Substitutions in a minibinder against the toxin Doc

The binder covers a largely helical surface of the toxin Doc from Bacillota, where leucine, isoleucine and methionine side chains lie among charged and polar ones.

Target sequence: MKRLTRHQVLRLHTMLINETGGCYGLRDEGLLDSALNAPFQSFDGEDLYQTVPAKAARLGFSLINNHAFIDGNKRIGILVMLTFLEMNGFTPDCTDDELIQLGLQLAAGQMDDRQLLDWIIDHV

The starting design, a helical minibinder of 80 residues: EDELDEAFRLARIAVRILAVKFDSDDPDRPFSPDFLEVLVALLAELTGITDPEEIEKMRKALQEVIDDIRRRRRRRRRRR

Backbone model:
Amino acid sequence: MKRLTRHQVLRLHTMLINETGGCYGLRDEGLLDSALNAPFQSFDGEDLYQTVPAKAARLGFSLINNHAFIDGNKRIGILVMLTFLEMNGFTPDCTDDELIQLGLQLAAGQMDDRQLLDWIIDHV
Amino acid sequence: EDELDEAFRLARIAVRILAVKFDSDDPDRPFSPDFLEVLVALLAELTGITDPEEIEKMRKALQEVIDDIRRRRRRRRRRR
Repeated sequence: MKRLTRHQVLRLHTMLINETGGCYGLRDEGLLDSALNAPFQSFDGEDLYQTVPAKAARLGFSLINNHAFIDGNKRIGILVMLTFLEMNGFTPDCTDDELIQLGLQLAAGQMDDRQLLDWIIDHV
Repeated sequence: EDELDEAFRLARIAVRILAVKFDSDDPDRPFSPDFLEVLVALLAELTGITDPEEIEKMRKALQEVIDDIRRRRRRRRRRR
């Protein structure tokens, strides 16, 4: 299973801020590490998130809601989630408006990672 | 071949996310001068492409995508 490293995510975030504006940088490196590692955690010898879509949902949810970056948390969370899905053979089909609403709902706490998983499954 | 196709799909995602208005972003903001170089480097790393000919094919194709987006942004009426 292909994964994005912390360094790769940081470079993607810098690229996003360069293009959209806002403040560079991490608010908290530990919150970023937590978000990037959460999809791959196990309990009692079993992965908590067993499929690529489930890992992607946790990844996108955690990046948006952990607020590890000063700015661009919605955008980096969606970008990293979609990149991870594509690298592992899943290509969600959705409109730009659906993608905007997804990011807004996640950031507002109106969607959790299970609901995000359902969204991914419905669009692949 | 398959890595190059993956790189183009990843590039489409990145460009799409930059074009989508999540906040009060200015949709007419020009891409930065180094955007192409940064994007190419990231995509080559993510896909494992190391062949200079494949990297140059990627660069040329992405340059055309970026130029097309810039032309669309210039044609849109955004003031007055």

All structures and effects on binding described here are computed, and none is measured. Each candidate carries substitutions in the binder and is compared with the parent, the best design so far.

1. Q: Binder Lys21, in the first helix, only grazes target Ile100. What does p.Lys21Trp do?
A: It is predicted to weaken binding. The tryptophan lies against target Lys74, Arg75 and Ile78, but binder Ile17 loses its packing against target Arg75. The larger side chain may gain its contacts at a neighbour's expense.

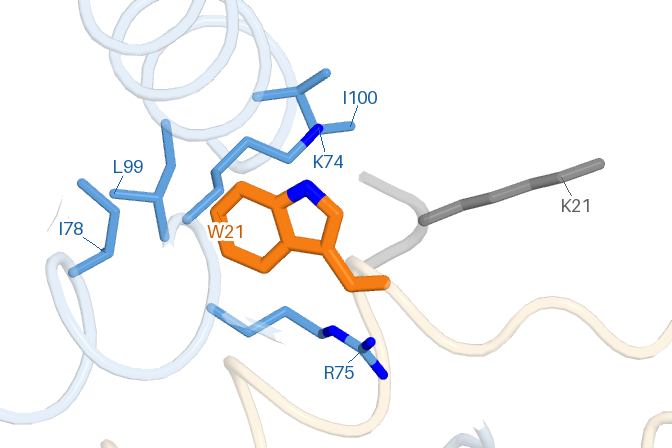
The p.Lys21Trp site, with the old side chain in gray, the new one in orange, and target Lys74, Arg75, Ile78, Leu99 and Ile100 in blue. Throughout, dashed lines are the polar contacts of just the one model drawn; the description keeps to bonds found in a majority of the models.

2. Q: Binder Phe31, in a loop, brushes target Glu19, and Ala41, in the second helix, brushes target Arg11. How do p.Phe31His and p.Ala41Tyr fare together?
A: The candidate is predicted to bind far worse. It cannot be placed reliably on the target, and the faint original contacts do not explain why.

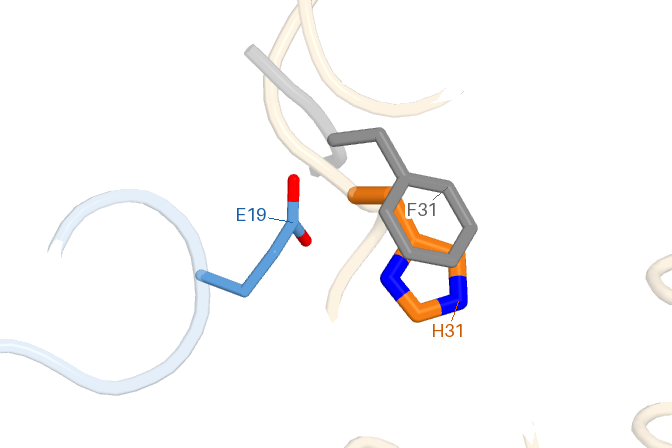
The p.Phe31His site with target Glu19.

3. Q: In the binder's first helix, Glu6 forms a salt bridge with target Lys2, and Leu18 rests on target Leu16 and Glu19. What follows from p.Glu6Arg with p.Leu18Asp?
A: The pair is predicted to be strongly deleterious, leaving no dependable binding position. Either could introduce repulsion, with arginine near target Lys2 or aspartate near target Glu19.

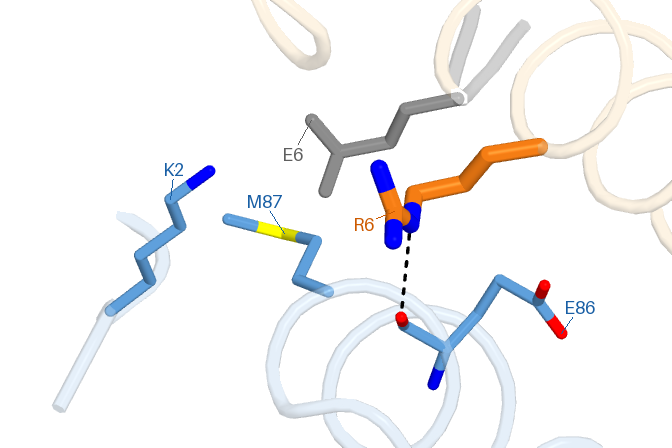
The p.Glu6Arg site with target Lys2, Glu86 and Met87.

4. Q: Binder Asp23, in the first helix, pairs with target Lys74, while Pro30 in the loop has no lasting contact. What about p.Asp23Trp with p.Pro30Asn?
A: This is predicted to weaken binding greatly. Neither new residue holds a contact, and binder Arg16, Ile17 and Arg29 each give up an interaction. The lost salt bridge or a looser loop could be responsible.

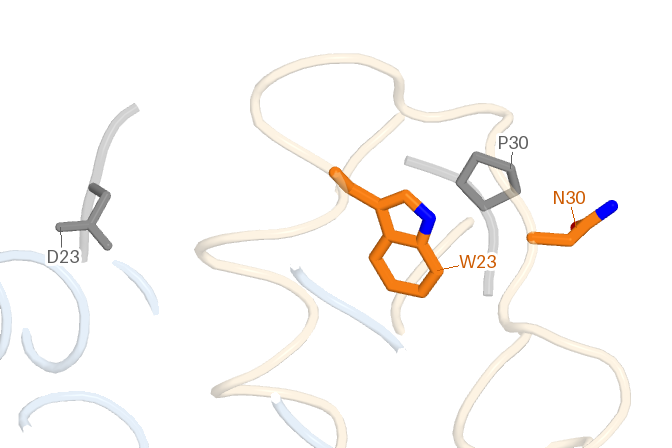
The p.Asp23Trp and p.Pro30Asn sites, with the parent laid onto the candidate's pose.

5. Q: Binder Glu6 pairs with target Lys2, and Leu42, in the second helix, lies against target Arg11 and Met15. What happens with p.Glu6Asp and p.Leu42Thr?
A: The combination is predicted to be very damaging. No reliable complex emerges, perhaps because one or both shorter side chains fail to reach their partners.

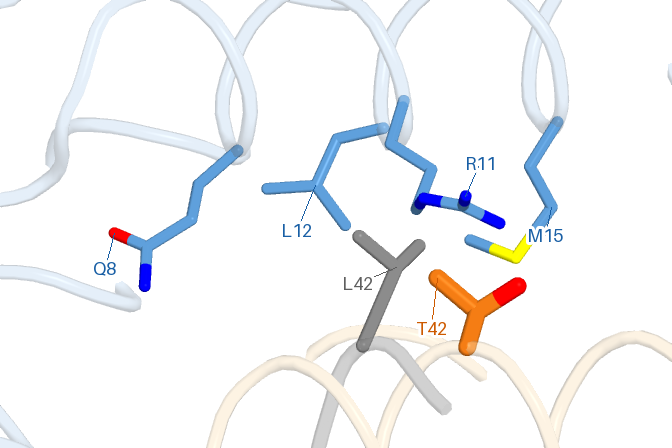
The p.Leu42Thr site with target Gln8, Arg11, Leu12 and Met15.

6. Q: Binder Leu10, in the first helix, nestles against target Thr83, Glu86 and Met87. Glu45, in the second, hydrogen-bonds to target Gln8 and pairs with target Arg11. What do p.Leu10Asn and p.Glu45Gln do?
A: They are predicted to weaken binding sharply, and the binder's placement becomes uncertain. Hydrophobic packing and a salt bridge probably both suffer, though their shares cannot be separated.

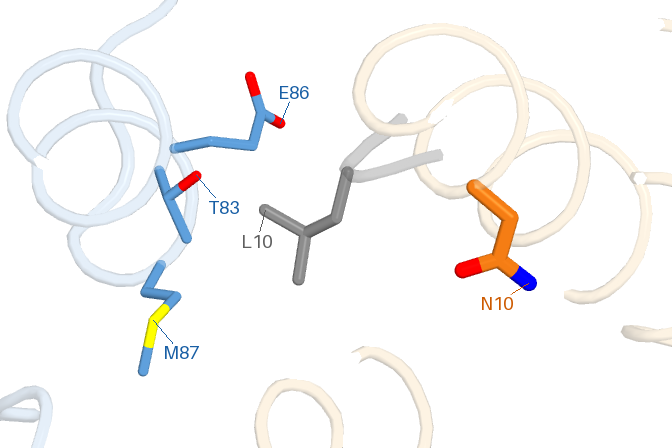
The p.Leu10Asn site, laid onto the parent's pose, with target Thr83, Glu86 and Met87.

7. Q: Binder Leu46, in the second helix, touches target Gln8 and Met87. How does p.Leu46Lys fare?
A: It is predicted to be highly deleterious. There is no trustworthy arrangement to inspect, but a charged side chain probably suits this partly hydrophobic patch poorly.

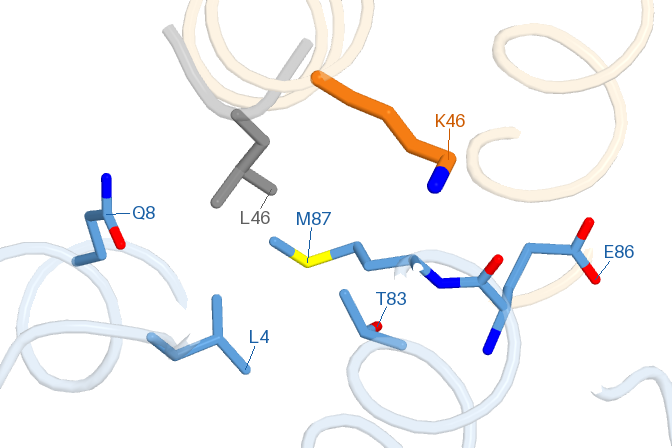
The p.Leu46Lys site, laid onto the parent's pose, with target Leu4, Gln8, Thr83, Glu86 and Met87.

8. Q: Binder Leu10 sits against target Thr83, Glu86 and Met87. What is the effect of p.Leu10Phe?
A: The candidate is predicted to bind much worse. The ring keeps the same partners, but binder Arg16 loses contact with target Thr95 and Leu99, and binder Ile17 shifts its packing from target Arg75 to Leu82. The extra bulk may reseat the helix.

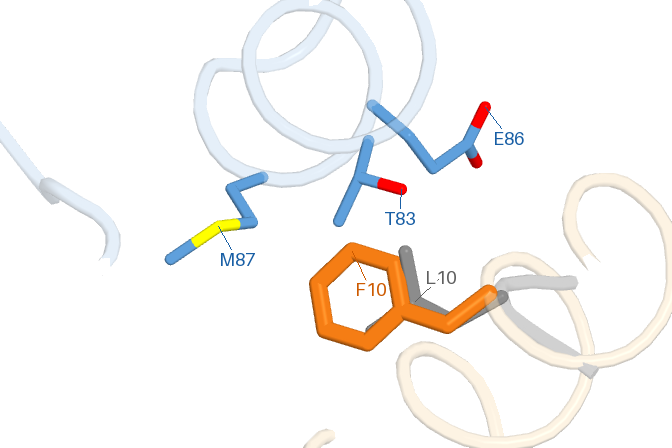
The p.Leu10Phe site with target Thr83, Glu86 and Met87.

9. Q: Binder Arg16, in the first helix, hydrogen-bonds to the backbone of target Cys94 and Thr95, pairs with target Asp96 and leans on target Leu99. What does p.Arg16Val do?
A: It is predicted to be severely damaging. Valine still touches target Asp96 and Leu99, and binder Arg12 and Arg72 now form salt bridges with that aspartate. These apparently cannot replace the original arginine's polar bonds to the target loop and the helix after it.

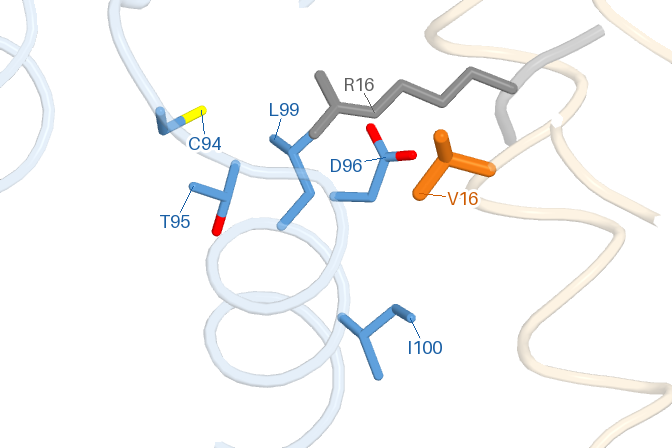
The p.Arg16Val site with target Cys94, Thr95, Asp96, Leu99 and Ile100.

10. Q: Binder Leu42 covers target Arg11 and Met15, and binder Leu46 meets target Gln8 and Met87. What comes of p.Leu42Pro with p.Leu46Val?
A: Binding is predicted to weaken greatly, with no settled placement. Proline may disrupt the second helix, and valine has less reach than leucine.

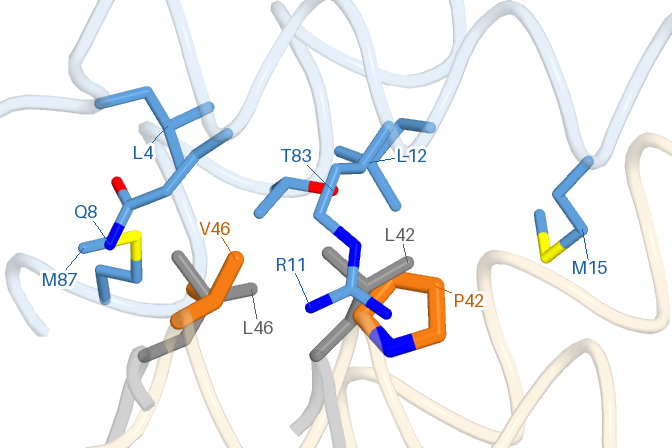
The p.Leu42Pro and p.Leu46Val sites with target residues including Gln8, Arg11, Met15 and Met87.

11. Q: Binder Phe35, in the second helix, lies across target Met15 and Glu19. What about p.Phe35Tyr?
A: The substitution is predicted to be strongly deleterious, and the complex is no longer well defined. Tyrosine adds only a hydroxyl, which suggests there is little room here for an extra polar group.

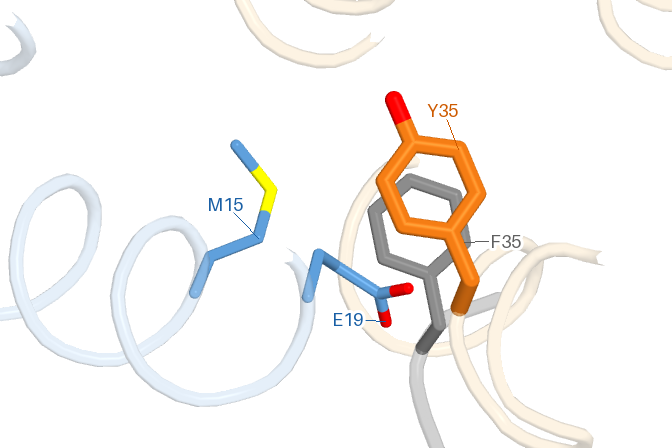
The p.Phe35Tyr site with target Met15 and Glu19.

12. Q: Binder Lys21 makes glancing contact with target Ile100. How does p.Lys21Arg compare?
A: This candidate is predicted to bind worse. Arginine keeps both the charge and the faint touch, so the contacts offer no explanation.

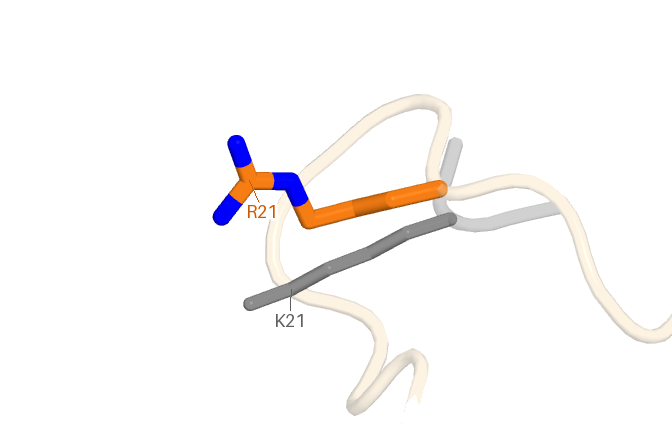
The old and new side chains of p.Lys21Arg.

13. Q: In the binder's first helix, Arg9 lies against target Glu86 in a salt bridge, and Arg16 engages target Cys94, Thr95, Asp96 and Leu99. What do p.Arg9Tyr and p.Arg16Leu do?
A: Together they are predicted to be very damaging, and no convincing docked position remains. Removing positive charges that face acidic target residues is a likely cause.

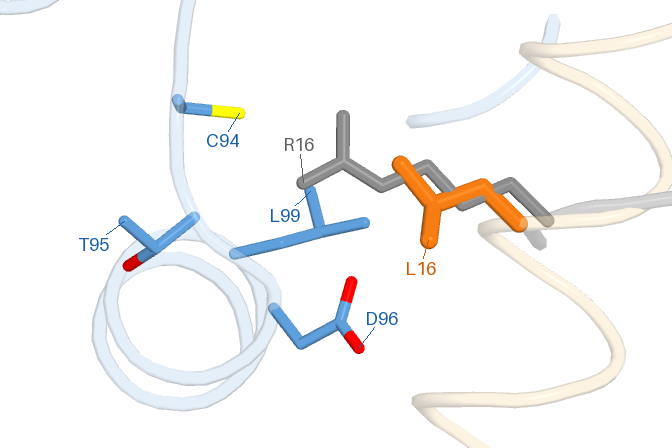
The p.Arg16Leu site with target Cys94, Thr95, Asp96 and Leu99.

14. Q: Binder Leu18 rests on target Leu16 and Glu19, and binder Phe31 skims the same glutamate. What follows from p.Leu18Trp with p.Phe31Lys?
A: The candidate is predicted to bind far worse, and its placement is unreliable. Tryptophan may be too bulky, or the loop may depend on its phenylalanine, which candidate 2 also replaces.

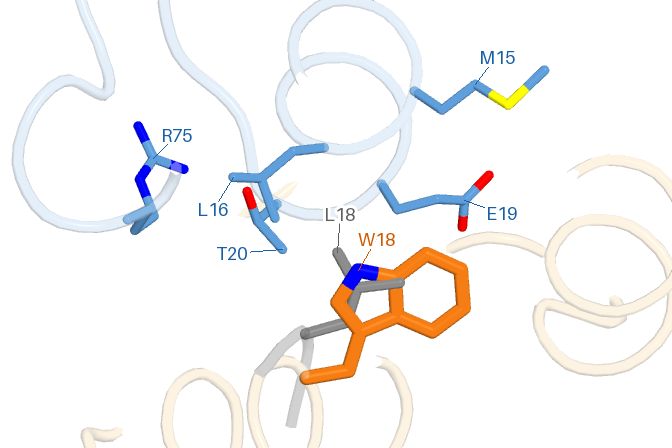
The p.Leu18Trp site with target Met15, Leu16, Glu19, Thr20 and Arg75.

15. Q: Binder Leu42 lies against target Arg11 and Met15. What does p.Leu42His do alone?
A: It is predicted to weaken binding markedly. Histidine hydrogen-bonds to target Arg11 and touches target Arg11, Leu12 and Met15, while binder Arg16 slips off target Leu99. The new bond probably does not repay the cost of a polar ring on a hydrophobic patch.

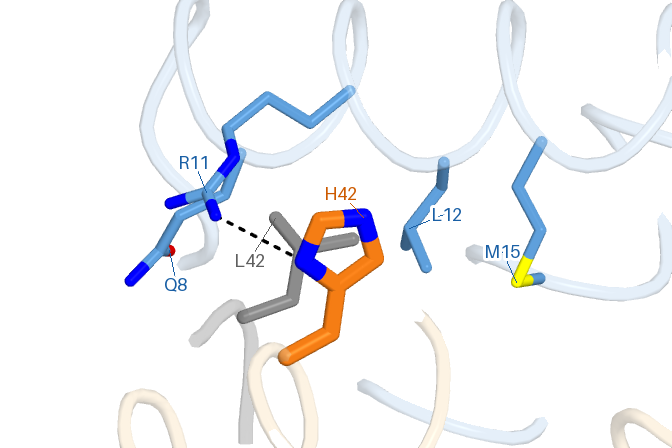
The p.Leu42His site with target Gln8, Arg11, Leu12 and Met15.

16. Q: Binder Val20, in the first helix, touches target Asp96 and Ile100, and its backbone hydrogen-bonds to target Arg75. How does p.Val20Leu fare?
A: It is predicted to be beneficial, and this candidate becomes the parent. Leucine keeps those contacts and also reaches target Leu99. The longer side chain probably fills the space better, and leucine generally suits a helix more than valine does.

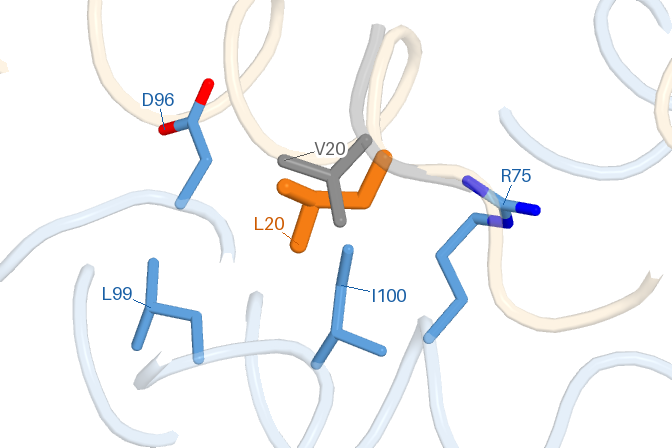
The p.Val20Leu site with target Arg75, Asp96, Leu99 and Ile100.

17. Q: In this parent, binder Arg16 engages target Cys94, Thr95, Asp96 and Leu99, and binder Leu42 covers target Arg11, Leu12 and Met15. What about p.Arg16Glu with p.Leu42Ser?
A: The pair is predicted to be highly deleterious, so the parent stays. Glutamate puts negative charge beside target Asp96, and serine scarcely reaches target Arg11. Repulsion and lost packing may both contribute.

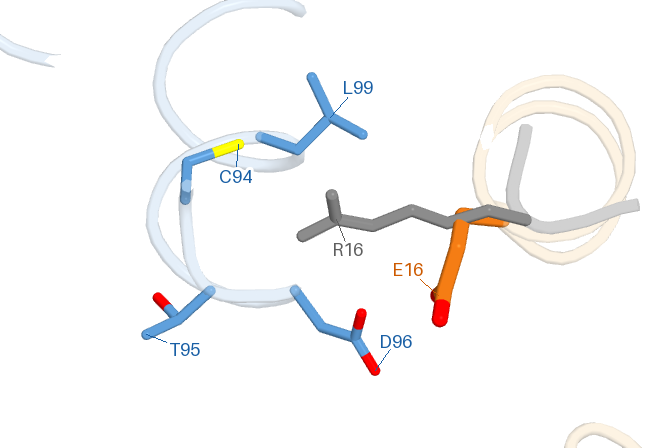
The p.Arg16Glu site with target Cys94, Thr95, Asp96 and Leu99.

18. Q: Binder Leu18 rests on target Leu16 and Glu19, while binder Pro30 has no stable partner. What comes of p.Leu18Ile with p.Pro30Glu?
A: They are predicted to strengthen binding, and both are kept. Isoleucine adds target Thr20 to the old contacts, and the new glutamate just grazes target Glu19. Binder Lys21 now lies against target Thr20 and the like-charged Arg75, while binder Ile17 and Leu20 let go of that arginine. A closer fit around target Thr20 may help, but neither substitution can be credited alone.

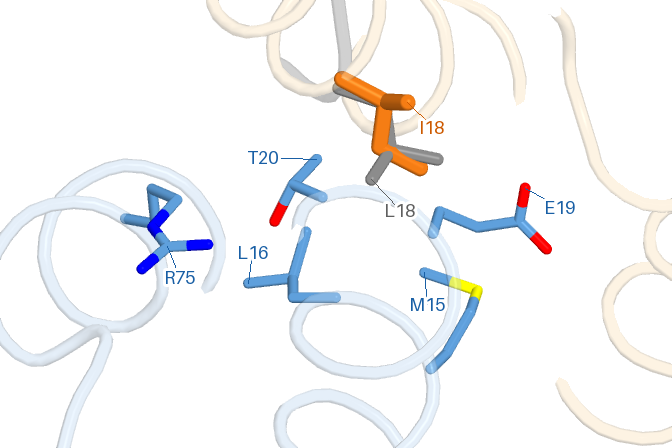
The p.Leu18Ile site with target Met15, Leu16, Glu19, Thr20 and Arg75.

The best design overall is candidate 18, which carries p.Leu18Ile, p.Val20Leu and p.Pro30Glu. Its modelled interface is well defined, and it is predicted to bind far better than the starting design.

Final sequence: EDELDEAFRLARIAVRIIALKFDSDDPDREFSPDFLEVLVALLAELTGITDPEEIEKMRKALQEVIDDIRRRRRRRRRRR

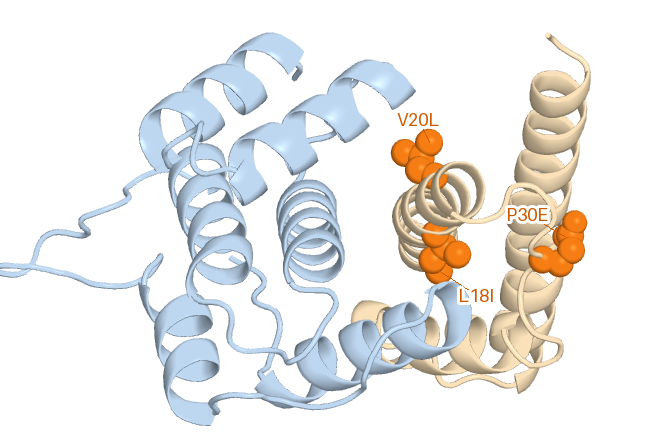
The final complex, with the target in pale blue, the binder in pale orange and the substituted side chains as orange spheres.

Against this surface of Doc, the predictions favor closely fitted hydrophobic side chains flanked by complementary charges. On the binder's first helix, that means Leu10 against target Thr83 and Met87, Ile18 against target Leu16, Glu19 and Thr20, and leucine over valine at position 20, beside target Ile100. Binder Ile13 and Ile17 also lie in the interface, though no candidate varies them. On the second helix, the predictions favor Phe35 and Leu42 over target Met15, and Leu46 near target Leu4 and Gln8.

Among the polar contacts, the clearest case is for binder Arg16, which bonds to the backbone of target Cys94 and Thr95 while pairing with target Asp96. The salt bridges from binder Glu6, Arg9 and Glu45 to target Lys2, Glu86 and Arg11, respectively, also look worth keeping, although those residues change only alongside others.

The predictions disfavor polar or charged replacements for binder Leu42 and Leu46, phenylalanine at position 10, tyrosine at 35, tryptophan or arginine at 21, and the loss of Arg16. Added contacts alone are a poor guide, since several candidates gain some and are still predicted to bind worse.